# Side-chain changes in a minibinder against glutathione peroxidase

The target, a glutathione peroxidase from fabids (possibly one domain of the protein): MTTKDPKSVYDFVVKDAKGDDVDLSFYKGKVLLIVNVASQCGLTNSNYTELNQLYDKYKDQGLEILAFPCNQFGKQEPESNDKIVDFVCSRFKSEFPIFDKIEVNGDNSAPLYKFLKLGKWGIFGDDIQWNFSKFVVDKNGQVVGRYYPTTSPLSLERDIHQLLGIS

The starting binder, 67 residues long: GDPLDKQPIEALIEQIRLNRRRLRRARRKFDESSSGRLREPIEEYIAHLLAMIDIFEGALRRKLAAQ

Predicted starting complex, target first:
């Protein structure tokens, strides 16, 4: 559910892996790292490893990581939500939330992703480029950064640290 | 374990072709640009595309060597 003129990520409701609604205003005051993910990608191991390192370091200081499975890039996330969560938890021991599988490009894109893409981040169009594209959201729910799939999660640490307001 | 080793060869070839097409378009856009401000984002995108091509070509080579 979304408003007709959203002003921040907090105007969106998404579904968790069980299909239950999550109002993103729940995350007010946190810095958010929003990532579309896949289990069968060449970037999977490095991204989950580094996302876990960031989360372990900053979760108690206000970082939240929101992972959205997506099968649109090479059909690399074909399994059900339950199997995706089981895989991620067993292989990487990740503790950040994994949400319902979504589309991020096209007419059926999740409303959250249509909003995230409004920043006109790329000169070749706004579409998500591949698995593990990253958006950073400040403590006021404003999208402040967008990063290519091949930008490693740990390379974002300085920006996240600054947004968290810690020295 | 590299997860791409599970992908069919034709899917890897499709991704390589797609990213090479995007790379050609990006290189044309770079050549048409007259300012460094416009060129820097294009260069960043080109670097991303080259990295993706390297990943897919590596997986393809591994699968062909396993035959």
């Amino acid at each position: 559910m979304t408003t007709k003129d959203p002003k921040s990520v907090y105007d969106f409701v998404v579904k968790d892996a069980k299909g239950d609604d999550v109002d993103l205003s729940f995350y007010k005051g946190k810095v958010l790292l929003i990532v579309n993910v896949a289990s069968q990608c060449g970037l999977t191991n490095s991204n989950y490893t580094e996302l876990n390192q960031l989360y372990d370091k900053y979760k108690d200081q206000g970082l939240e990581i929101l992972a959205f499975p997506c099968n649109q890039f090479g059909k690399q996330e074909p399994e059900s939500n339950d199997k995706i969560v089981d895989f991620v938890c067993s292989r990487f021991k990740s503790e950040f939330p994994i949400f319902d599988k979504i589309e991020v490009n096209g007419d059926n894109s999740a409303p959250l992703y249509k909003f995230l893409k409004l920043g006109k981040w790329g000169i070749f169009g706004d579409d998500i480029q591949w698995n593990f594209s990253k958006f950073v959201v400040d403590k006021n729910g404003q999208v402040v950064g967008r990063y290519y799939p091949t930008t490693s999660p740990l390379s974002l640490e300085r920006d996240i640290h600054q947004l968290l307001g810690i020295s | 374990g590299d997860p791409l080793d599970k992908q069919p060869i034709e899917a890897l070839i499709e991704q390589i072709r797609l990213n090479r097409r995007r790379l050609r378009r990006a290189r044309r856009k770079f050549d048409e640009s007259s300012s460094g401000r416009l060129r820097e984002p294009i260069e960043e995108y080109i670097a991303h595309l080259l990295a993706m091509i390297d990943i897919f070509e590596g997986a393809l080579r591994r699968k062909l060597a396993a035959q």

The site on the target was made almost entirely of loops. It offered hydrophobic surface at I123, F124, W130 and the helical residue L43, a mixed patch at Q129, Y148, P149 and T150, and small or polar residues at Q40, C41, G42, G74 and Q76. The binder faced it with an N-terminal loop and two helices.

All structures and changes in binding described here were computed, not measured. Each round changed the best design so far, called the reference, and was judged against it.

## Round 1: Q7N, Q15I and H48L

With Q7N, Q15I and H48L, the complex was predicted to be less stable, and the starting design remained the reference. The binder's loop residue Q7 had rested against target Q76, and Q15 in helix 1 against target W130. H48 in helix 2 had touched target Y148 and P149 and hydrogen-bonded to T150. A leucine side chain cannot make that bond, which may have mattered, but the variant could not be placed reliably and no change was tested alone.

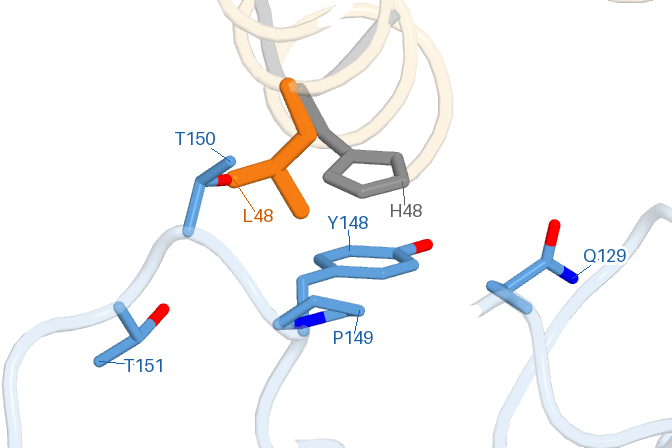
H48L overlaid on the earlier pose, with the old side chain gray, the new one orange, and target Q129, Y148, P149, T150 and T151 blue. Here and below, any dashes link polar atoms that lie close in one sampled model; the text follows the consensus of the predictions, so the two can differ.

## Round 2: G1P and A26R

G1P and A26R were predicted to make a poorer binder and were dropped. G1, at the tip of the loop, had only grazed target N45 and R91, while A26 in helix 1 sat against target F124. A long, charged arginine might fit badly where a methyl group had met an aromatic ring, although there was no dependable model of the complex to check this.

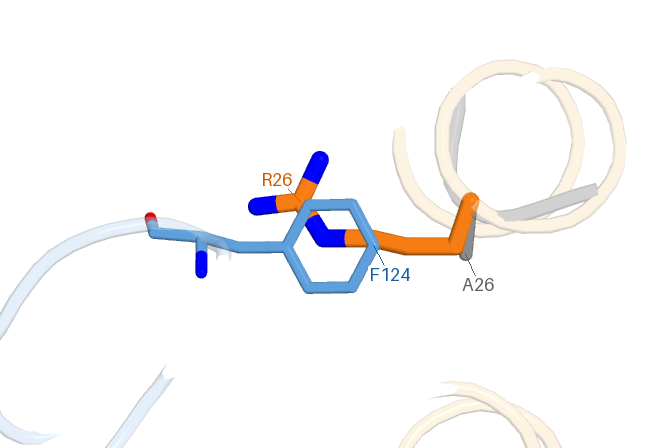
A26R superimposed on the earlier pose beside target F124.

## Round 3: R25G

In the R25G variant, predicted recognition of the target was essentially intact. R25 in helix 1 had just brushed target F124, and glycine made no lasting contact, so the arginine apparently contributed little at this stage. The change was not kept.

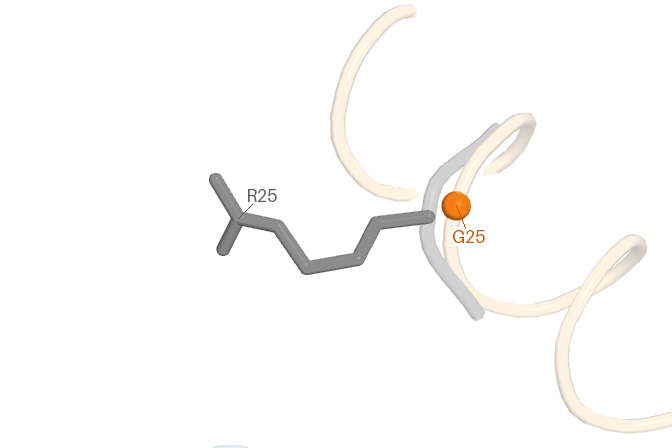
R25G, with no target residue near enough to draw.

## Round 4: Q15N and Y45L

When Q15N and Y45L were introduced, modelled binding weakened, and both were discarded. Q15 had met target W130, and Y45 in helix 2 had spanned target F124 and Y148. Both replacements were shorter, and leucine may have been unable to bridge those rings. The variant's position was too uncertain to confirm that.

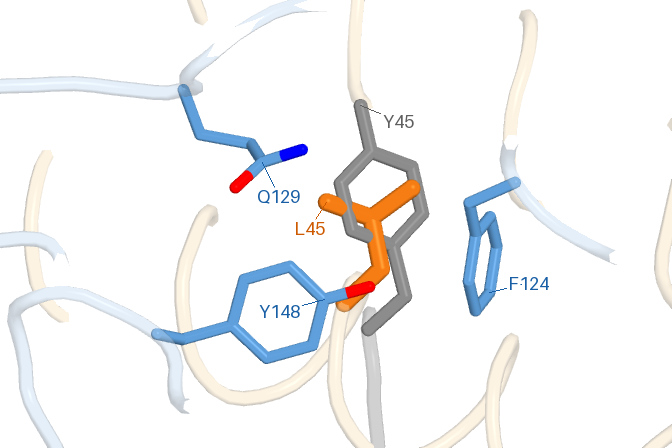
Y45L with target F124, Q129 and Y148.

## Round 5: A26F, I55W and F56D

Predicted binding with A26F, I55W and F56D worsened, so the reference stood. A26 had contacted target F124, while I55 and F56 in helix 2 had covered target L43 and W130, respectively. No trustworthy arrangement emerged. Crowding by the larger rings was a plausible cause, as was putting a carboxylate where phenylalanine had met tryptophan.

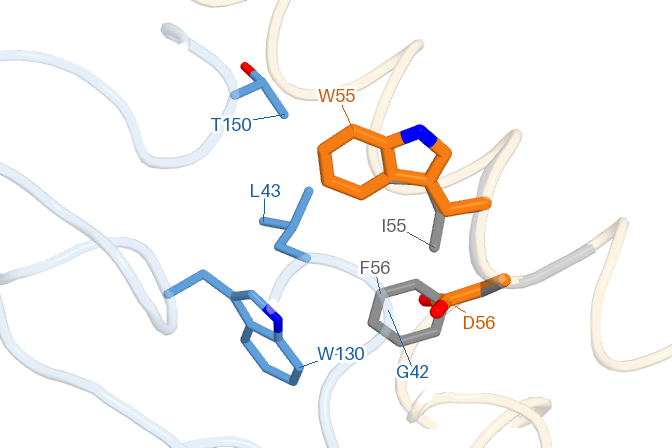
I55W and F56D overlaid on the earlier pose, with target G42, L43, W130 and T150.

## Round 6: L4V and M52I

Computationally, the binder carrying L4V and M52I bound less well than the reference and was set aside. L4 in the loop had lain against target G42, and M52 in helix 2 against target W130 and T150. Both new residues branch close to the backbone and have less reach. That could have spoiled the fit, but the prediction left the bound geometry unresolved.

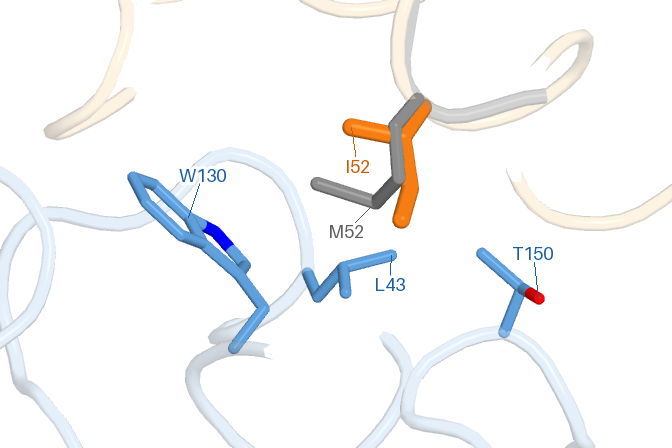
M52I placed on the earlier pose, with target L43, W130 and T150.

## Round 7: A11F and H48F

Once the binder acquired A11F and H48F, the complex was predicted to be more stable, and this became the reference. A11 in helix 1 had made no consistent contact, whereas F11 reached target G74 and W130. F48 gave up the histidine's hydrogen bond but lay across target Q129, Y148, P149 and T150.

Elsewhere, binder L4 lost its packing with target G42, Q7 with target Q76, and M52 with target T150. The added nonpolar contact presumably outweighed those losses, though this round could not divide the credit between the rings.

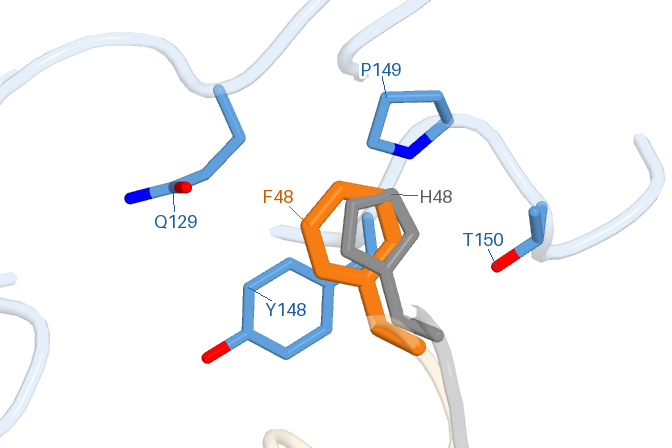
H48F with target Q129, Y148, P149 and T150.

## Round 8: P41E

P41E was predicted to leave the binder about as good as the reference and was not adopted in this round. P41 in helix 2 had scarcely reached target I123. Glutamate made fuller contact with it, as did binder L38, but the extra packing brought no clear benefit.

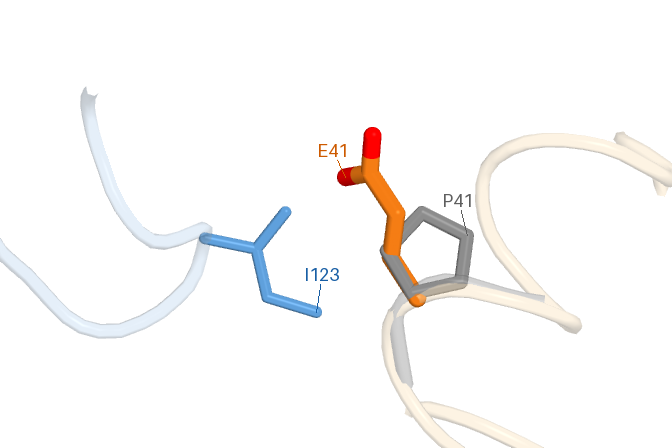
P41E beside target I123.

## Round 9: R27Q

In the R27Q variant, computed recognition was about the same, and the reference kept R27. Neither side chain at this helix 1 position engaged the target consistently, which probably explained why losing the charge mattered little.

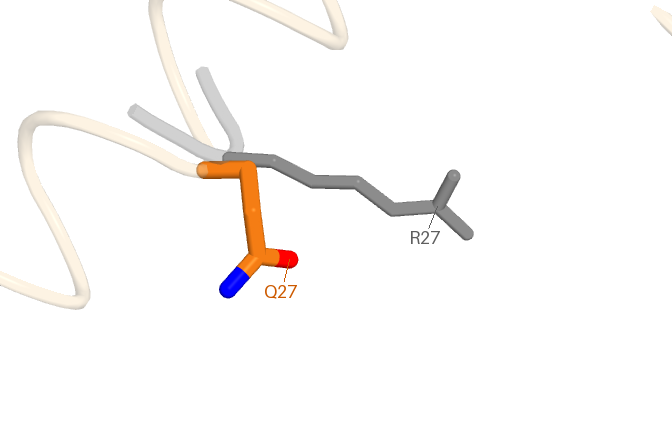
R27Q, with no target residue within drawing range.

## Round 10: D2R and F48L

Introducing D2R and F48L weakened predicted binding greatly, and neither was kept. D2 in the loop had only skimmed target G42, whereas F48 had covered target Q129 and the stretch from Y148 to T150. Losing that broad ring seemed the likelier cause, particularly as leucine had also appeared here in round 1. However, no reliable complex was obtained, and the charge reversal could also have contributed.

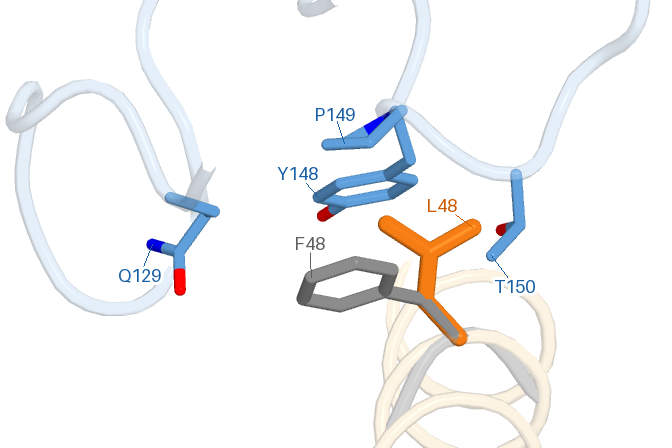
F48L overlaid on the earlier pose, with target Q129, Y148, P149 and T150.

## Round 11: P8S

Modelled binding with P8S held, and the reference was unchanged. Neither proline nor serine kept contact with the target, and the loop apparently did not need proline's rigidity here.

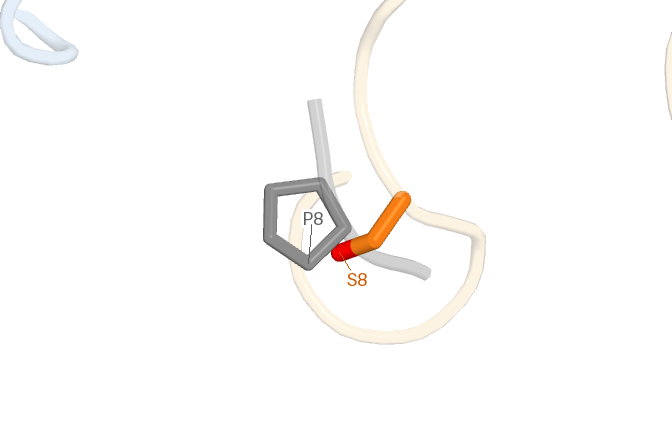
P8S, with no target residue close enough to show.

## Round 12: L4D, P41E and I53L

Computationally, the binder carrying L4D, P41E and I53L bound far better than the reference, and all three changes were carried forward. L4 had by now only a glancing contact with target Q76. D4 hydrogen-bonded to both Q76 and the backbone of G42 on the target, a good use for a short carboxylate among polar groups.

E41 again leaned on target I123, while position 53 in helix 2 had no persistent contact before or after. Since P41E alone had been neutral, the new hydrogen bonds were the most plausible explanation, although L4D was never isolated.

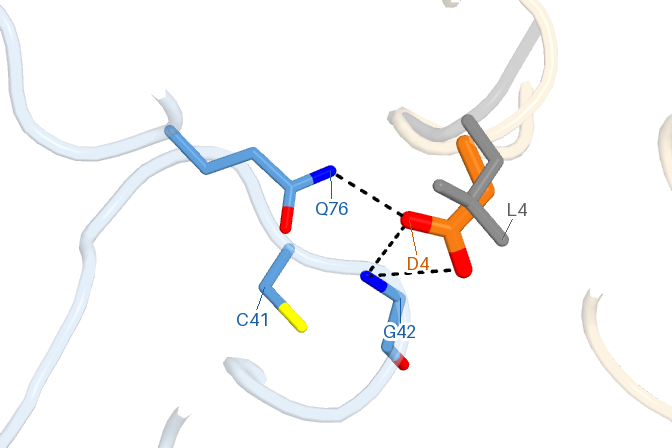
L4D with target C41, G42 and Q76.

## Round 13: Y45M and F56L

With Y45M and F56L, the complex was predicted to be much less stable, and the pair was rejected. M45 still touched target F124 and Y148, but L56 lost the phenylalanine's contact with target W130. A new hydrogen bond from binder R22 to target Q129 and packing between binder E44 and target Y148 did not compensate. Either lost ring could have mattered, since methionine can reach the same neighbours as tyrosine without offering a flat face.

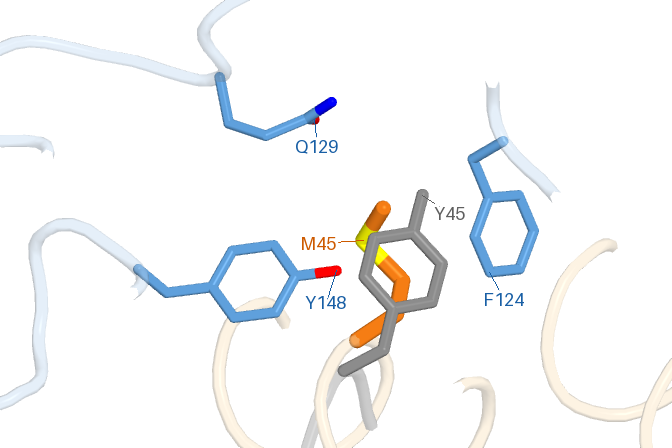
Y45M with target F124, Q129 and Y148.

## Round 14: Q7L

Q7L was predicted to make a better binder and became part of the reference. By this point Q7 lay against target G74 and hydrogen-bonded to its backbone. Leucine gave up the bond and nestled against both G74 and Q76 of the target, while binder E41 lost its packing with target I123. The gain belonged to this single change, perhaps because leucine fitted well and cost less to remove from water than an amide.

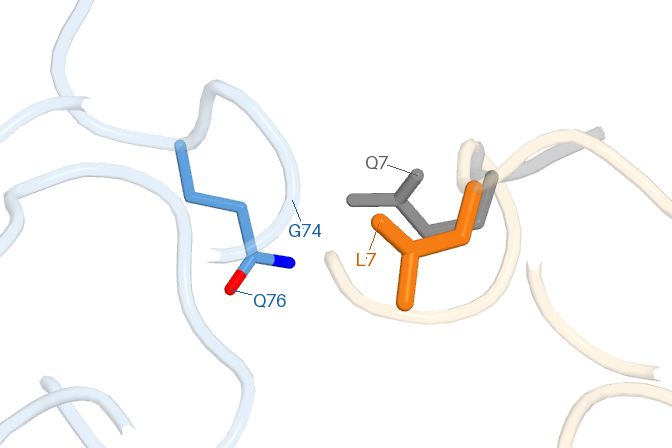
Q7L with target G74 and Q76.

## Round 15: I42F

In the I42F variant, predicted recognition was about the same, so I42 stayed. Both side chains at this helix 2 position contacted target I123 and F124, and binder E41 regained target I123. There seemed to be room for a ring, but no advantage in it.

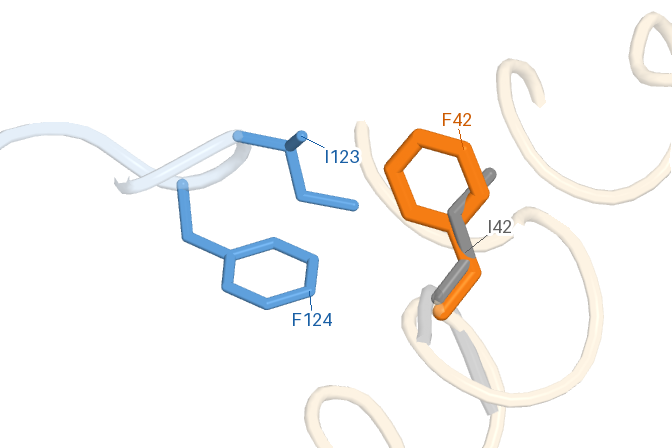
I42F with target I123 and F124.

## Round 16: A51E

When A51E was introduced, computed binding stayed about level, and the change was left out. Alanine and glutamate both met target T150 from helix 2, suggesting a position open enough for the charge to remain in water.

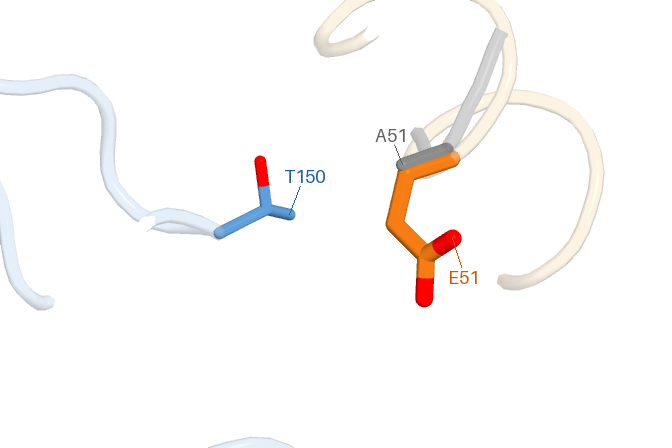
A51E beside target T150.

## Round 17: F11L

Predicted binding with F11L held, and the reference retained F11. Leucine only grazed target G74 and W130, but binder Q15 regained target W130 and binder M52 regained target T150. Those contacts may have offset the smaller side chain. Alternatively, F48 may have supplied most of the gain in round 7.

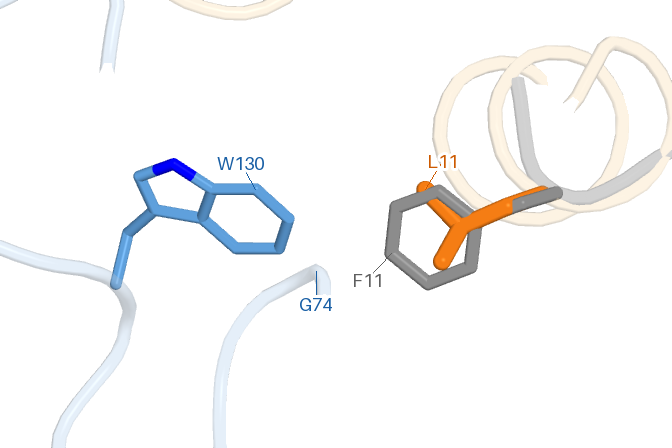
F11L with target G74 and W130.

## Round 18: E44Q, F48Y and F56L

Computationally, the binder carrying E44Q, F48Y and F56L bound comparably to the reference and did not replace it. Position 44 in helix 2 remained at the fringe of target Y148, and Y48 preserved the contacts of F48. L56 again fell short of target W130, which binder Q15 now touched. That tolerance pointed toward Y45M as the larger problem in round 13, although the backgrounds differed and compensation was possible.

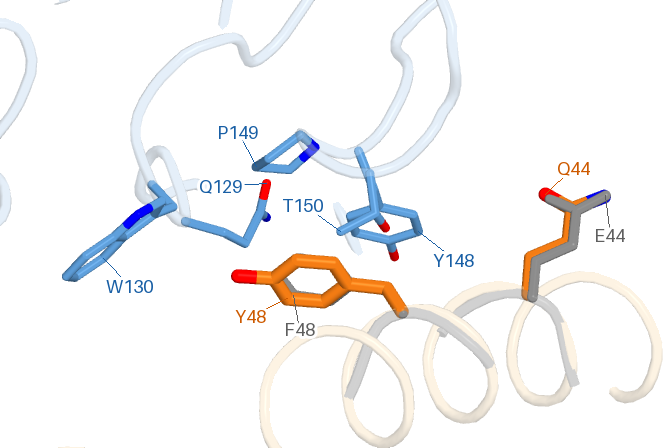
F48Y and E44Q with target Q129, W130, Y148, P149 and T150.

## Round 19: L7I, R25E and F56Y

With L7I, R25E and F56Y, the complex was predicted to be far less stable, and none was kept. I7 retained target G74 and Q76 and added W130, and Y56 still met target W130. R25 had come to rest against target F124, which E25 hardly reached. Binder P3 also lost target G42, and binder A51 lost target T150.

These modest shifts did not readily explain so large a drop. Altered branching, a reversed charge or a poorly accommodated hydroxyl could each have contributed.

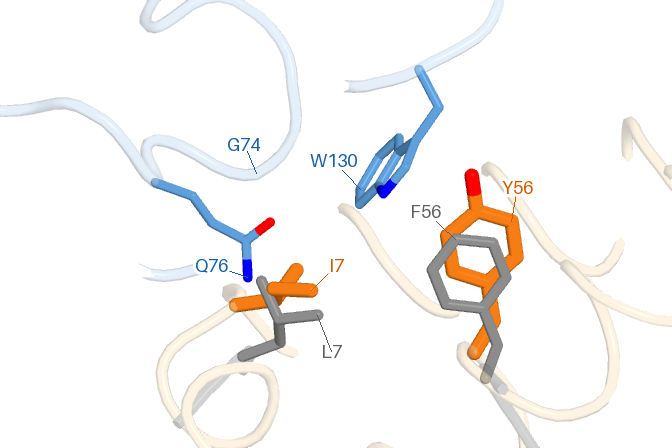
L7I and F56Y with target G74, Q76 and W130.

## The final design and what the target favored

The best design came from round 14 and carried L4D, Q7L, A11F, P41E, H48F and I53L. It was predicted to bind far better than the start, with a confidently modelled interface.

Its sequence: GDPDDKLPIEFLIEQIRLNRRRLRRARRKFDESSSGRLREEIEEYIAFLLAMLDIFEGALRRKLAAQ

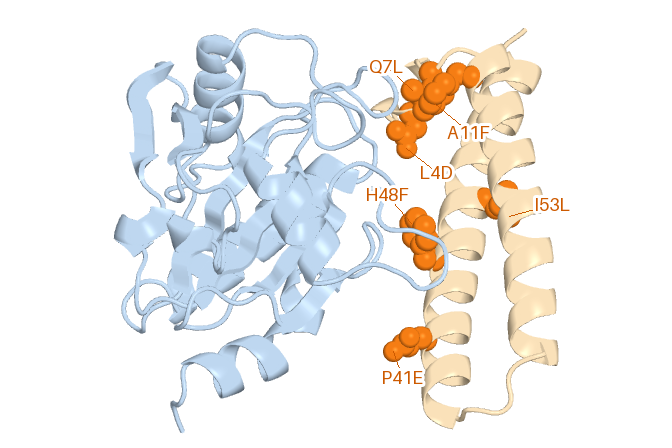
The final complex, with the target pale blue, the binder pale orange and side chains that differ from the start as orange spheres.

The predictions favored aromatic side chains on binder helix 2. F48 covered target Q129 and Y148 to T150, with tyrosine apparently an acceptable substitute, and Y45 bridged target F124 and Y148. Target W130 was surrounded by the hydrophobic binder residues F11, M52 and F56. Leucine was tolerated at 11, and at 56 in one combination.

In the binder's loop, the favored pattern was P3 against target Q40 to G42, a short hydrogen-bond acceptor at 4 for target G42 and Q76, and leucine at 7 against target G74 and Q76. Binder R25, A26, K29, L38 and I42 supplied aliphatic surface around target I123 and F124, while A51 met target T150 and I55 met target L43.

The predictions argued most consistently against replacing the rings at binder positions 45 and 48 with aliphatic side chains. Bulk at 26 or 55, isoleucine at 52, aspartate at 56 and the combination of L7I, R25E and F56Y also accompanied weaker predicted binding. All of these came from rounds with several changes, so they were grounds for caution rather than rules for individual residues.